# Redesigning a nanobody against protein S100

The target is protein S100 from Passeriformes: MPTETERCIESLLAVFQRYAGREGSSVTLSKREFRAFMDTELAAFTKNQKDPGVVDRMMKKLDMNSDGQLDFQEFLNLIGGIAVACHDSLILKSPNP

The starting nanobody, numbered sequentially along its chain: QVQLVESGGGLVQPGGSLRLSCAASGFDSLIISTGWYRQAPGKQRELVARFIPSGRTIYADSVKGRFTISGDNAKNTVYLQMNSLKPEDTAVYYCNAIALDLDLGLRSENYWGQGTQVTVSS

Modelled complex:
């Protein structure tokens, strides 16, 4: 039986594959697929952003080889950044000046 | 970069209410979490209320049942509804945001407003 962490990894793979499989290459995300992922799976962070272009610029920053596609490593870099920010939001209790 | 501007502070009698607002603005940052902190004279800044990423909220024990954090649909404004105010609530109230900064390699960054004074006295 897979561990909790192994299941988390499998879930990230499944989500990536669900969106990457919609058009073009099934091993990378197009801009359209990335936008759909962000708006659906991370809606809590994107739905109410003041800057509506933030997702498109995020894609541009993550796309290290500038081919208009995100591979799984680039996708995980985003997930990691978000996870760290989530962790930081939970531990910020008494900021020391 | 995220900029935060608080408003709604003032003088109020014990038992009164105030609603604080925090207007957030920023480009090239994905806002992950927002919250309210306060600092009374001679004390450390402390958490009052915070959204955590799932949309759930956490509150300091001293304000539970009296204060409510909320946001509008744009997430560019965060509110703190303060009811049943006590003299002990007197402090400068600060808005905070934790955001993913796109220009700093998607690094988590911590942003503060300049604060709004709340004074609860007869």
């Amino acid at each position: 039986m897979p561990t909790e962490t192994e299941r988390c990894i499998e879930s990230l793979l499944a989500v990536f594959q669900r969106y990457a499989g919609r058009e073009g290459s099934s091993v990378t995300l197009s801009k359209r697929e990335f936008r759909a992922f962000m708006d659906t799976e991370l809606a809590a962070f994107t739905k109410n952003q003041k800057d509506p272009g933030v997702v498109d610029r995020m894609m541009k920053k993550l796309d290290m080889n500038s081919d208009g596609q995100l591979d799984f490593q680039e996708f995980l870099n985003l997930i990691g950044g978000i996870a760290v920010a989530c962790h930081d939001s939970l531990i910020l209790k008494s900021p020391n000046p | 970069q995220v900029q935060l501007v608080e408003s709604g502070g003032g003088l109020v009698q014990p038992g009164g209410s105030l609603r604080l607002s925090c207007a957030a603005s920023g480009f090239d940052s994905l806002i992950i979490s927002t919250g309210w902190y306060r600092q009374a004279p001679g004390k450390q800044r402390e958490l009052v209320a915070r959204f955590i990423p799932s949309g759930r909220t956490i509150y300091a024990d001293s304000v539970k049942g009296r204060f409510t954090i909320s946001g509008d649909n744009a997430k560019n404004t965060v509110y703190l509804q303060m009811n049943s105010l006590k003299p002990e609530d007197t402090a400068v109230y600060y808005c905070n945001a934790i955001a993913l900064d796109l220009d700093l390699g998607l690094r988590s960054e911590n942003y503060w407003g300049q604060g709004t004074q709340v004074t609860v006295s007869s």

All structures and binding outcomes here are computed, and none is measured.

## 1. Arg50→Leu

In the binder's CDR2, Arg50 rests against target Ser89 and hydrogen-bonds to its backbone. Does Arg50→Leu hurt or help binding?

Prediction: Neither. Leucine gives up the hydrogen bond but touches target Ser89 and Leu90, perhaps an even trade. The starting design remains the reference, the best design so far, on which each candidate is built.

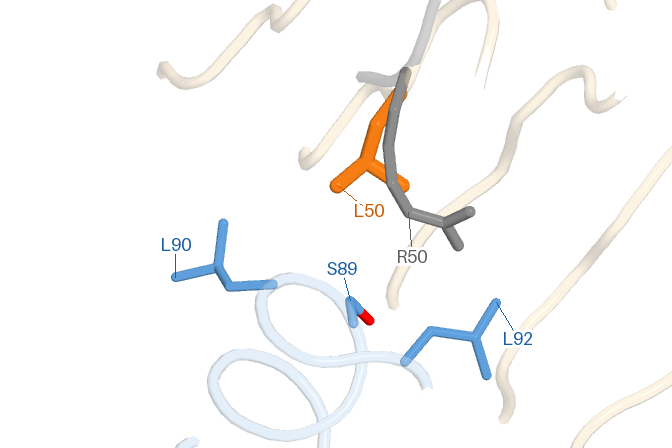
Arg50→Leu, with the old side chain gray, the new one orange, and target Ser89, Leu90 and Leu92 blue. Each close-up shows one of several predicted models, with close polar atoms joined by dashes; the discussion ignores those that don't recur across predictions.

## 2. Pro53→Leu/Asn110→Arg

Binder Pro53 in CDR2 contacts target Phe45 and Cys86, while CDR3's Asn110 grazes target Leu92. Do these swaps reduce affinity?

Prediction: No, they raise it, and this candidate becomes the reference. Arg110 forms a salt bridge with target Asp88 and lies against Leu92, while Leu53 keeps the Cys86 contact. The charge pair is a plausible cause, though neither swap is tested alone.

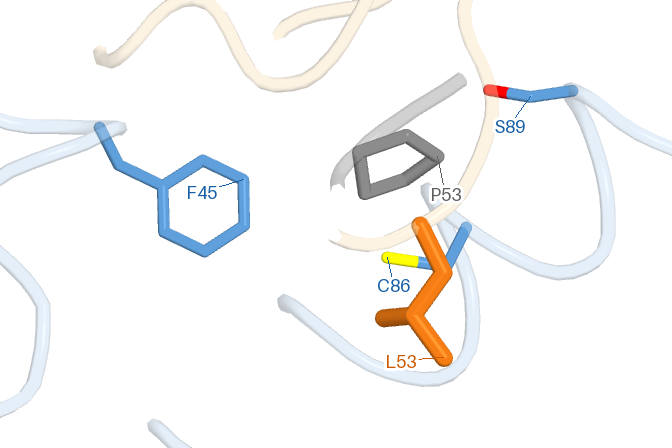
Pro53→Leu beside target Phe45, Cys86 and Ser89.

## 3. Ser29→Ala

Binder Ser29 in CDR1 only brushes target Gln49 and Val54. Does Ser29→Ala leave binding better or worse than the reference?

Prediction: Neither; binding looks about equal, and the reference stands. Alanine is just as peripheral, suggesting that the serine hydroxyl contributes little.

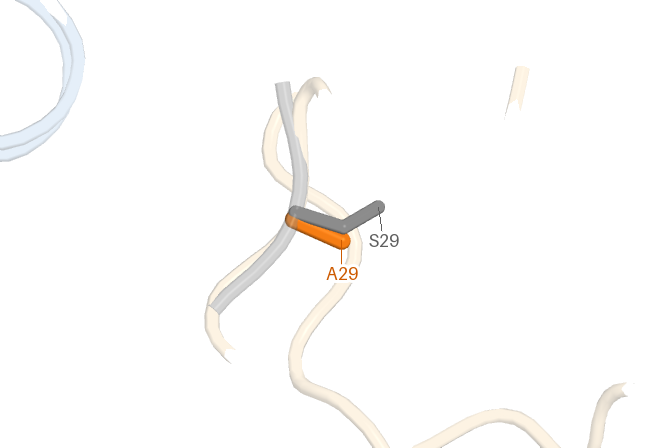
Ser29→Ala, with no target residue close enough to draw.

## 4. Ser29→Thr

Could threonine in place of binder Ser29, at the fringe of target Gln49 and Val54, boost binding?

Prediction: No, binding likely stays level, so the reference is unchanged. The contacts remain faint, and the extra methyl group apparently finds nothing to fill.

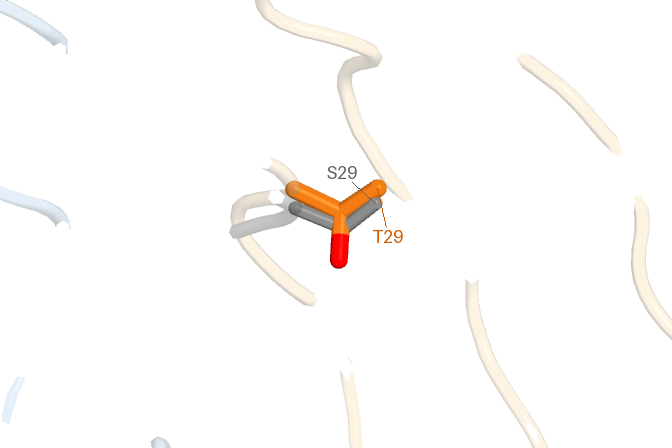
Ser29→Thr, with no target residue within drawing range.

## 5. Asp28→Tyr/Ile52→Gly

Binder Asp28 in CDR1 forms a salt bridge with target Arg57 but sits near the like-charged Asp51. CDR2's Ile52 touches target Ser89 and Leu90. Do these swaps hurt or help?

Prediction: They hurt. Tyr28 leans on Arg57 without pairing charges, and Gly52 has no lasting target contact. Losing the salt bridge and the nonpolar packing probably outweighs any relief from repulsion.

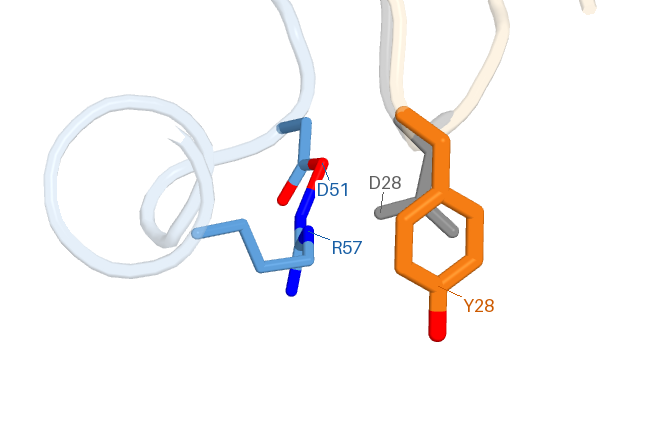
Asp28→Tyr with target Asp51 and Arg57.

## 6. Ile32→Tyr/Ile98→Glu

Binder Ile32 in CDR1 meets target Phe45, Ile82 and Ala85, and CDR3's Ile98 meets target Ala85, Asp88 and Ser89. Does replacing both reduce affinity?

Prediction: Yes, it reduces it. Tyr32 shifts to target Ala85, Cys86 and Ser89, and Glu98 hydrogen-bonds to Ser89. The cost may come from leaving Phe45 and Ile82, from placing an acid near Asp88, or from both.

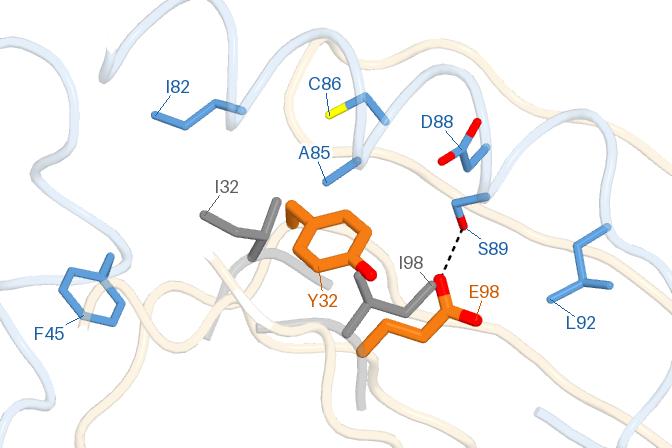
Ile32→Tyr/Ile98→Glu among target Phe45, Ile82, Ala85, Asp88 and Ser89.

## 7. Phe27→Leu/Leu30→Val

In the binder's CDR1, Phe27 touches target Asp51, and Leu30 touches target Phe45, Gln49 and Met58. Is binding better or worse with these smaller side chains?

Prediction: Worse. Leu27 only skims target Arg57, and Val30 trades target Gln49 for Val54. Binder Asp28 also loses its salt bridge, so the loop may sit less snugly.

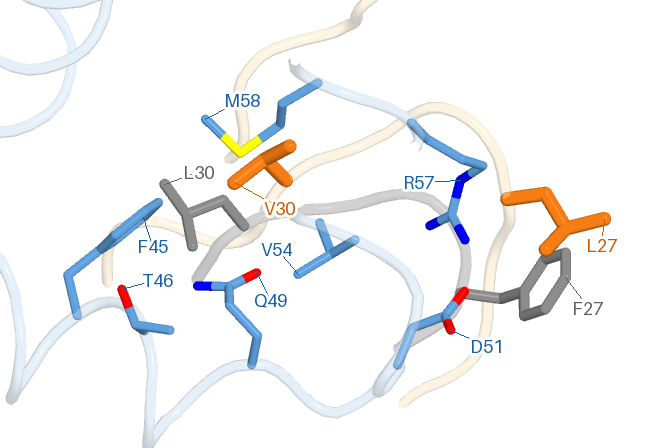
Phe27→Leu/Leu30→Val near target Phe45, Gln49, Asp51, Val54, Arg57 and Met58.

## 8. Ile98→Asn/Leu102→Trp

In the binder's CDR3, Ile98 covers target Ala85, Asp88 and Ser89, and Leu102 lies against target Arg57, Met58 and Lys61. Could these swaps boost binding?

Prediction: No, they likely reduce it. Asn98 hardly reaches the target, while Trp102 meets target Val54, Met58 and Lys61. Binder Leu30 loses target Gln49 and Met58, so crowding by tryptophan may compound the lost isoleucine packing.

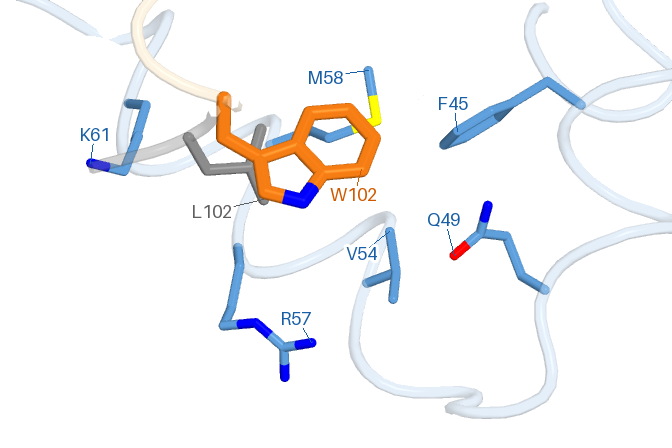
Leu102→Trp near target Val54, Arg57, Met58 and Lys61.

## 9. Ser29→Thr/Leu100→Phe

Binder Ser29 grazes target Gln49 and Val54, while CDR3's Leu100 sits on target Gly81 and Ile82. Does this pair of swaps hurt or help?

Prediction: It hurts. Phe100 reaches target Met58 and Leu78 but leaves Ile82, and binder Leu102 loses target Arg57. Since Ser29→Thr alone is neutral, the ring is the likelier cause, perhaps fitting the helix less well than leucine.

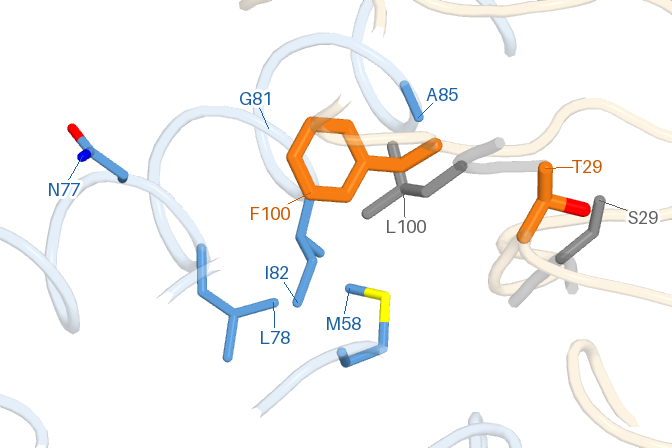
Ser29→Thr/Leu100→Phe with target Met58, Leu78, Gly81 and Ile82.

## 10. Gly26→Asn/Asn96→Ile

Binder Gly26 in CDR1 and Asn96 in CDR3 make only glancing contact with target Asp51 and Leu92, respectively. Do these swaps reduce affinity?

Prediction: Yes, they reduce it. Asn26 hydrogen-bonds to target Gln49 and Ile96 presses on Leu92. However, binder framework residues Tyr37 and Arg45 lose target Pro95, and binder Leu47 loses its backbone hydrogen bond to target Lys93. The local gains seem to cost a hold on the target's tail.

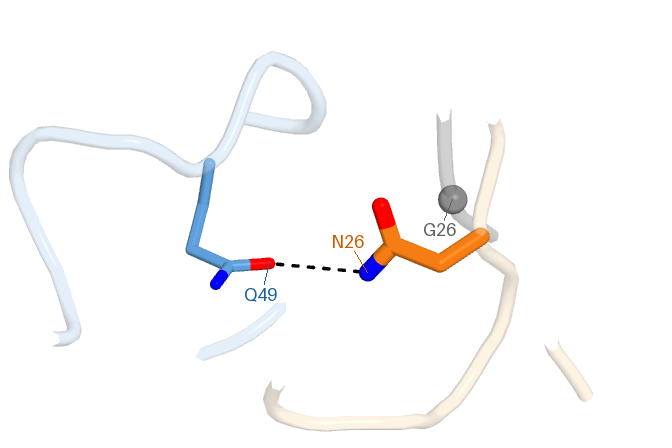
Gly26→Asn beside target Gln49.

## 11. Leu30→Phe

Binder Leu30 nestles among target Phe45, Gln49 and Met58. Does Leu30→Phe leave binding better or worse than the reference?

Prediction: Better, making this the new reference. Phe30 keeps those partners and adds target Met38, Thr46 and Val54. The gain belongs to this swap alone, probably because the ring fills a largely hydrophobic pocket more completely.

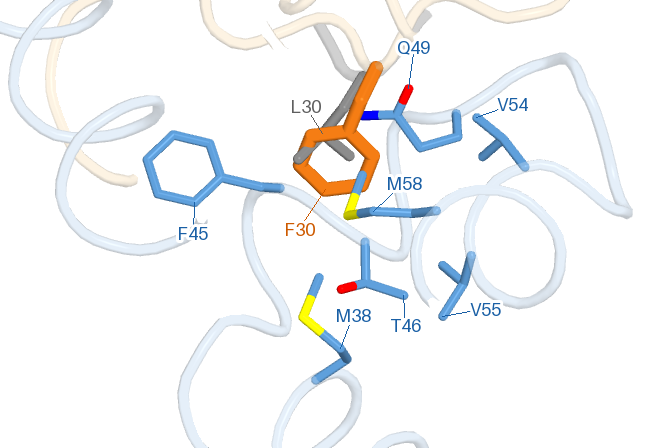
Leu30→Phe among target Met38, Phe45, Thr46, Gln49, Val54 and Met58.

## 12. Ser33→Asp/Leu100→Pro

Binder Ser33 in CDR1 hydrogen-bonds to target Ser89, and binder Leu100 rests on target Gly81 and Ile82. Could these swaps boost binding?

Prediction: No, they likely reduce it sharply. Asp33 keeps the hydrogen bond and Pro100 adds target Ala85, so the local contacts do not explain the drop. Burying a charge or constraining CDR3 with proline might disturb the fit, and contacts do shift at binder Phe27 and Asp28.

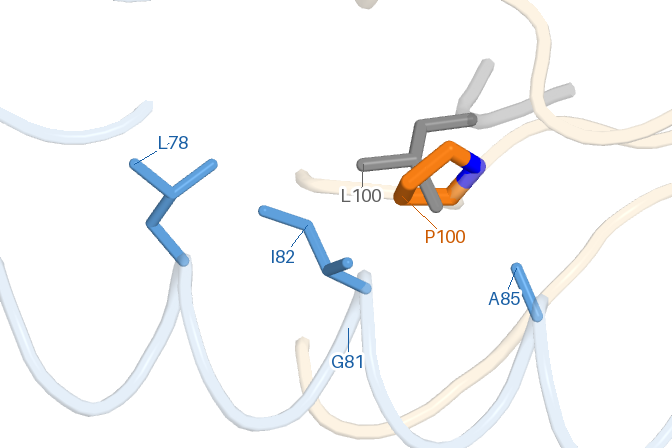
Leu100→Pro with target Leu78, Gly81, Ile82 and Ala85.

## 13. Ser29→Ala/Ala99→Gly

Binder Ser29 brushes target Gln49 and Val54, and CDR3's Ala99 has no consistent target contact. Does trimming both hurt or help?

Prediction: It helps, and both swaps enter the reference. Neither residue gains a contact, but binder Ile52 now reaches target Phe45 and binder Leu53 makes a backbone hydrogen bond to target Asn48. Glycine may let the loops settle differently. Ser29→Ala is neutral in an earlier background, which points toward Gly99 without isolating it.

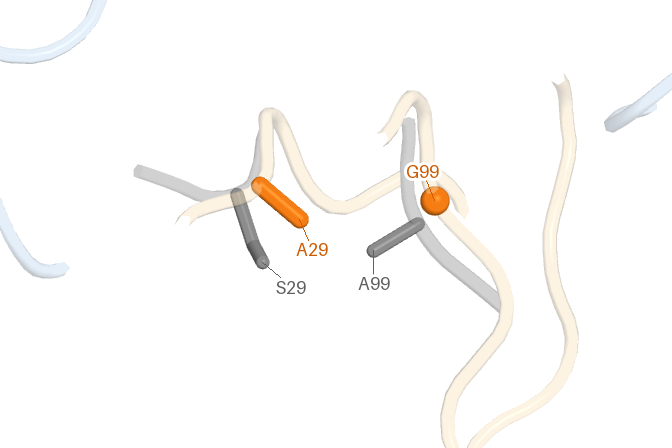
Ser29→Ala/Ala99→Gly, with no target residue near enough to show.

## 14. Phe51→Leu/Leu100→Met

Binder Phe51 in CDR2 skims target Asn48, while binder Leu100 contacts target Gly81 and Ile82. Do these swaps reduce affinity?

Prediction: Yes, they reduce it. Met100 keeps the same partners and Leu51 has no steady ones, while binder Tyr37 loses its hydrogen bond and packing with target Leu92. Phe51 may support the binder's shape, or flexible methionine may cost more to hold in place.

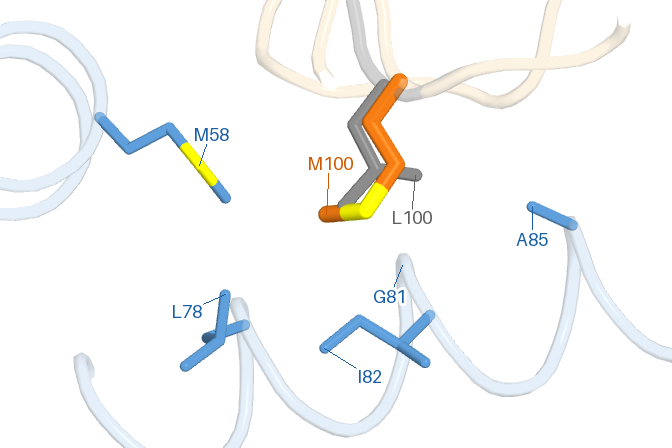
Leu100→Met near target Met58, Leu78, Gly81, Ile82 and Ala85.

## 15. Ile32→Leu/Ser108→Ile

Binder Ile32 touches target Phe45, Ile82, Ala85 and Cys86, and CDR3's Ser108 touches target Val84 and Ala85. Does this candidate bind better or worse than the reference?

Prediction: Worse. Leu32 loses Cys86, Ile108 finds no new partner, and binder Leu100 slips off Ile82. Side-chain shape seems to matter here beyond hydrophobicity, although either swap could be responsible.

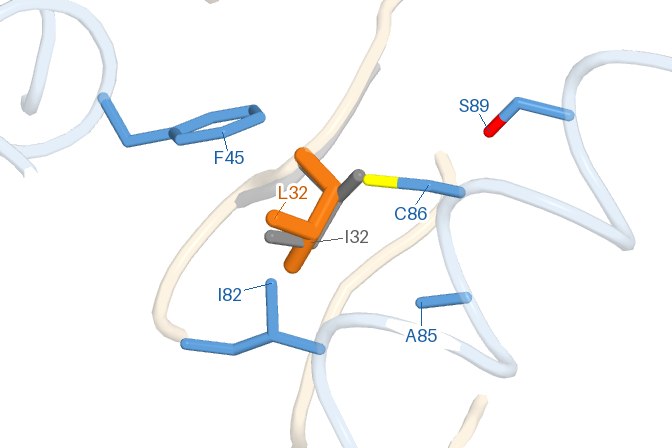
Ile32→Leu among target Phe45, Ile82, Ala85, Cys86 and Ser89.

## 16. Leu102→Ile/Asp103→Phe

In the binder's CDR3, Leu102 lies on target Val54, Arg57 and Met58, and Asp103 just reaches target Lys61. Could these swaps boost binding?

Prediction: No, they likely reduce it. Ile102 touches Arg57 and Lys61 but leaves Val54 and Met58, and Phe103 finds no stable contact. Lost hydrophobic packing and the removal of an acid near Lys61 are both plausible costs.

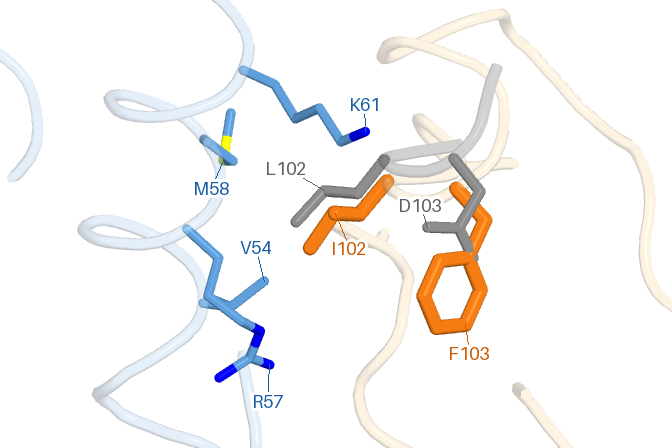
Leu102→Ile/Asp103→Phe with target Val54, Arg57, Met58 and Lys61.

## 17. Ile98→His

Binder Ile98 sits against target Ala85, Asp88 and Ser89. Does Ile98→His hurt or help binding?

Prediction: It hurts badly. His98 still touches Ala85 and Asp88 and hydrogen-bonds to Ser89, but binder Tyr37 and Leu47 lose their hydrogen bonds to the backbone of target Leu92 and Lys93. The polar ring probably fits poorly and unsettles the neighboring tail.

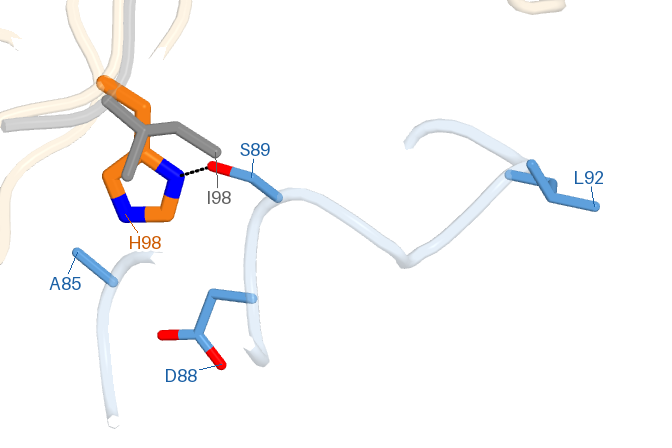
Ile98→His beside target Ala85, Asp88, Ser89 and Leu92.

## The final design

The best design is candidate 13, carrying Ser29→Ala/Leu30→Phe/Pro53→Leu/Ala99→Gly/Asn110→Arg. It is predicted to bind far better than the start, and its interface is modelled with confidence.

Final sequence: QVQLVESGGGLVQPGGSLRLSCAASGFDAFIISTGWYRQAPGKQRELVARFILSGRTIYADSVKGRFTISGDNAKNTVYLQMNSLKPEDTAVYYCNAIGLDLDLGLRSERYWGQGTQVTVSS

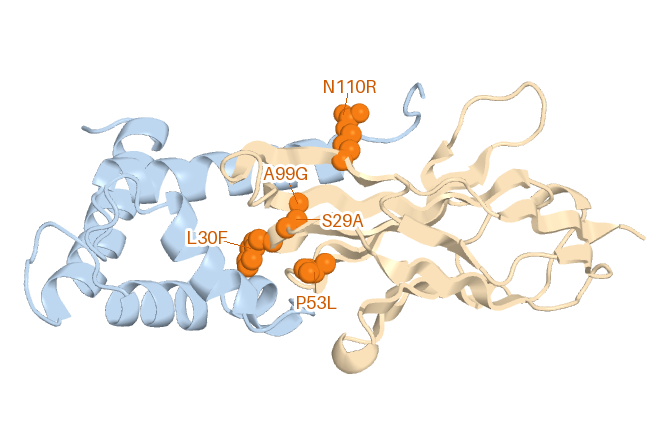
The final complex, with the target pale blue, the binder pale orange and side chains that differ from the start as orange spheres.

## What this target wants from a binder

The predictions favor closely fitted hydrophobic side chains on the target's helices. The clearest case is binder position 30, where phenylalanine outperforms leucine among target Met38, Phe45, Val54 and Met58. They also favor keeping the binder's branched aliphatic residues: Ile32 on target Phe45 and Cys86, Ile52 on Leu90, Ile98 on Ala85, Leu100 on Gly81 and Ile82, and Leu102 on Val54 and Met58. Of these five, only Ile98 is tested by a single swap.

Around that core, the favored design pairs binder Asp28 with target Arg57, binder Arg110 with target Asp88, and binder Ser33 with target Ser89. Binder position 29 tolerates serine, alanine or threonine, while Leu53 and Gly99 each arrive in a favorable pair of swaps.

The predictions argue against polar replacements for binder Ile98, and no candidate that replaces binder Leu100 matches its reference. They also disfavor swaps that loosen binder Tyr37, Arg45 and Leu47 from the target's tail, Leu92 to Pro95, even when a new hydrogen bond forms elsewhere.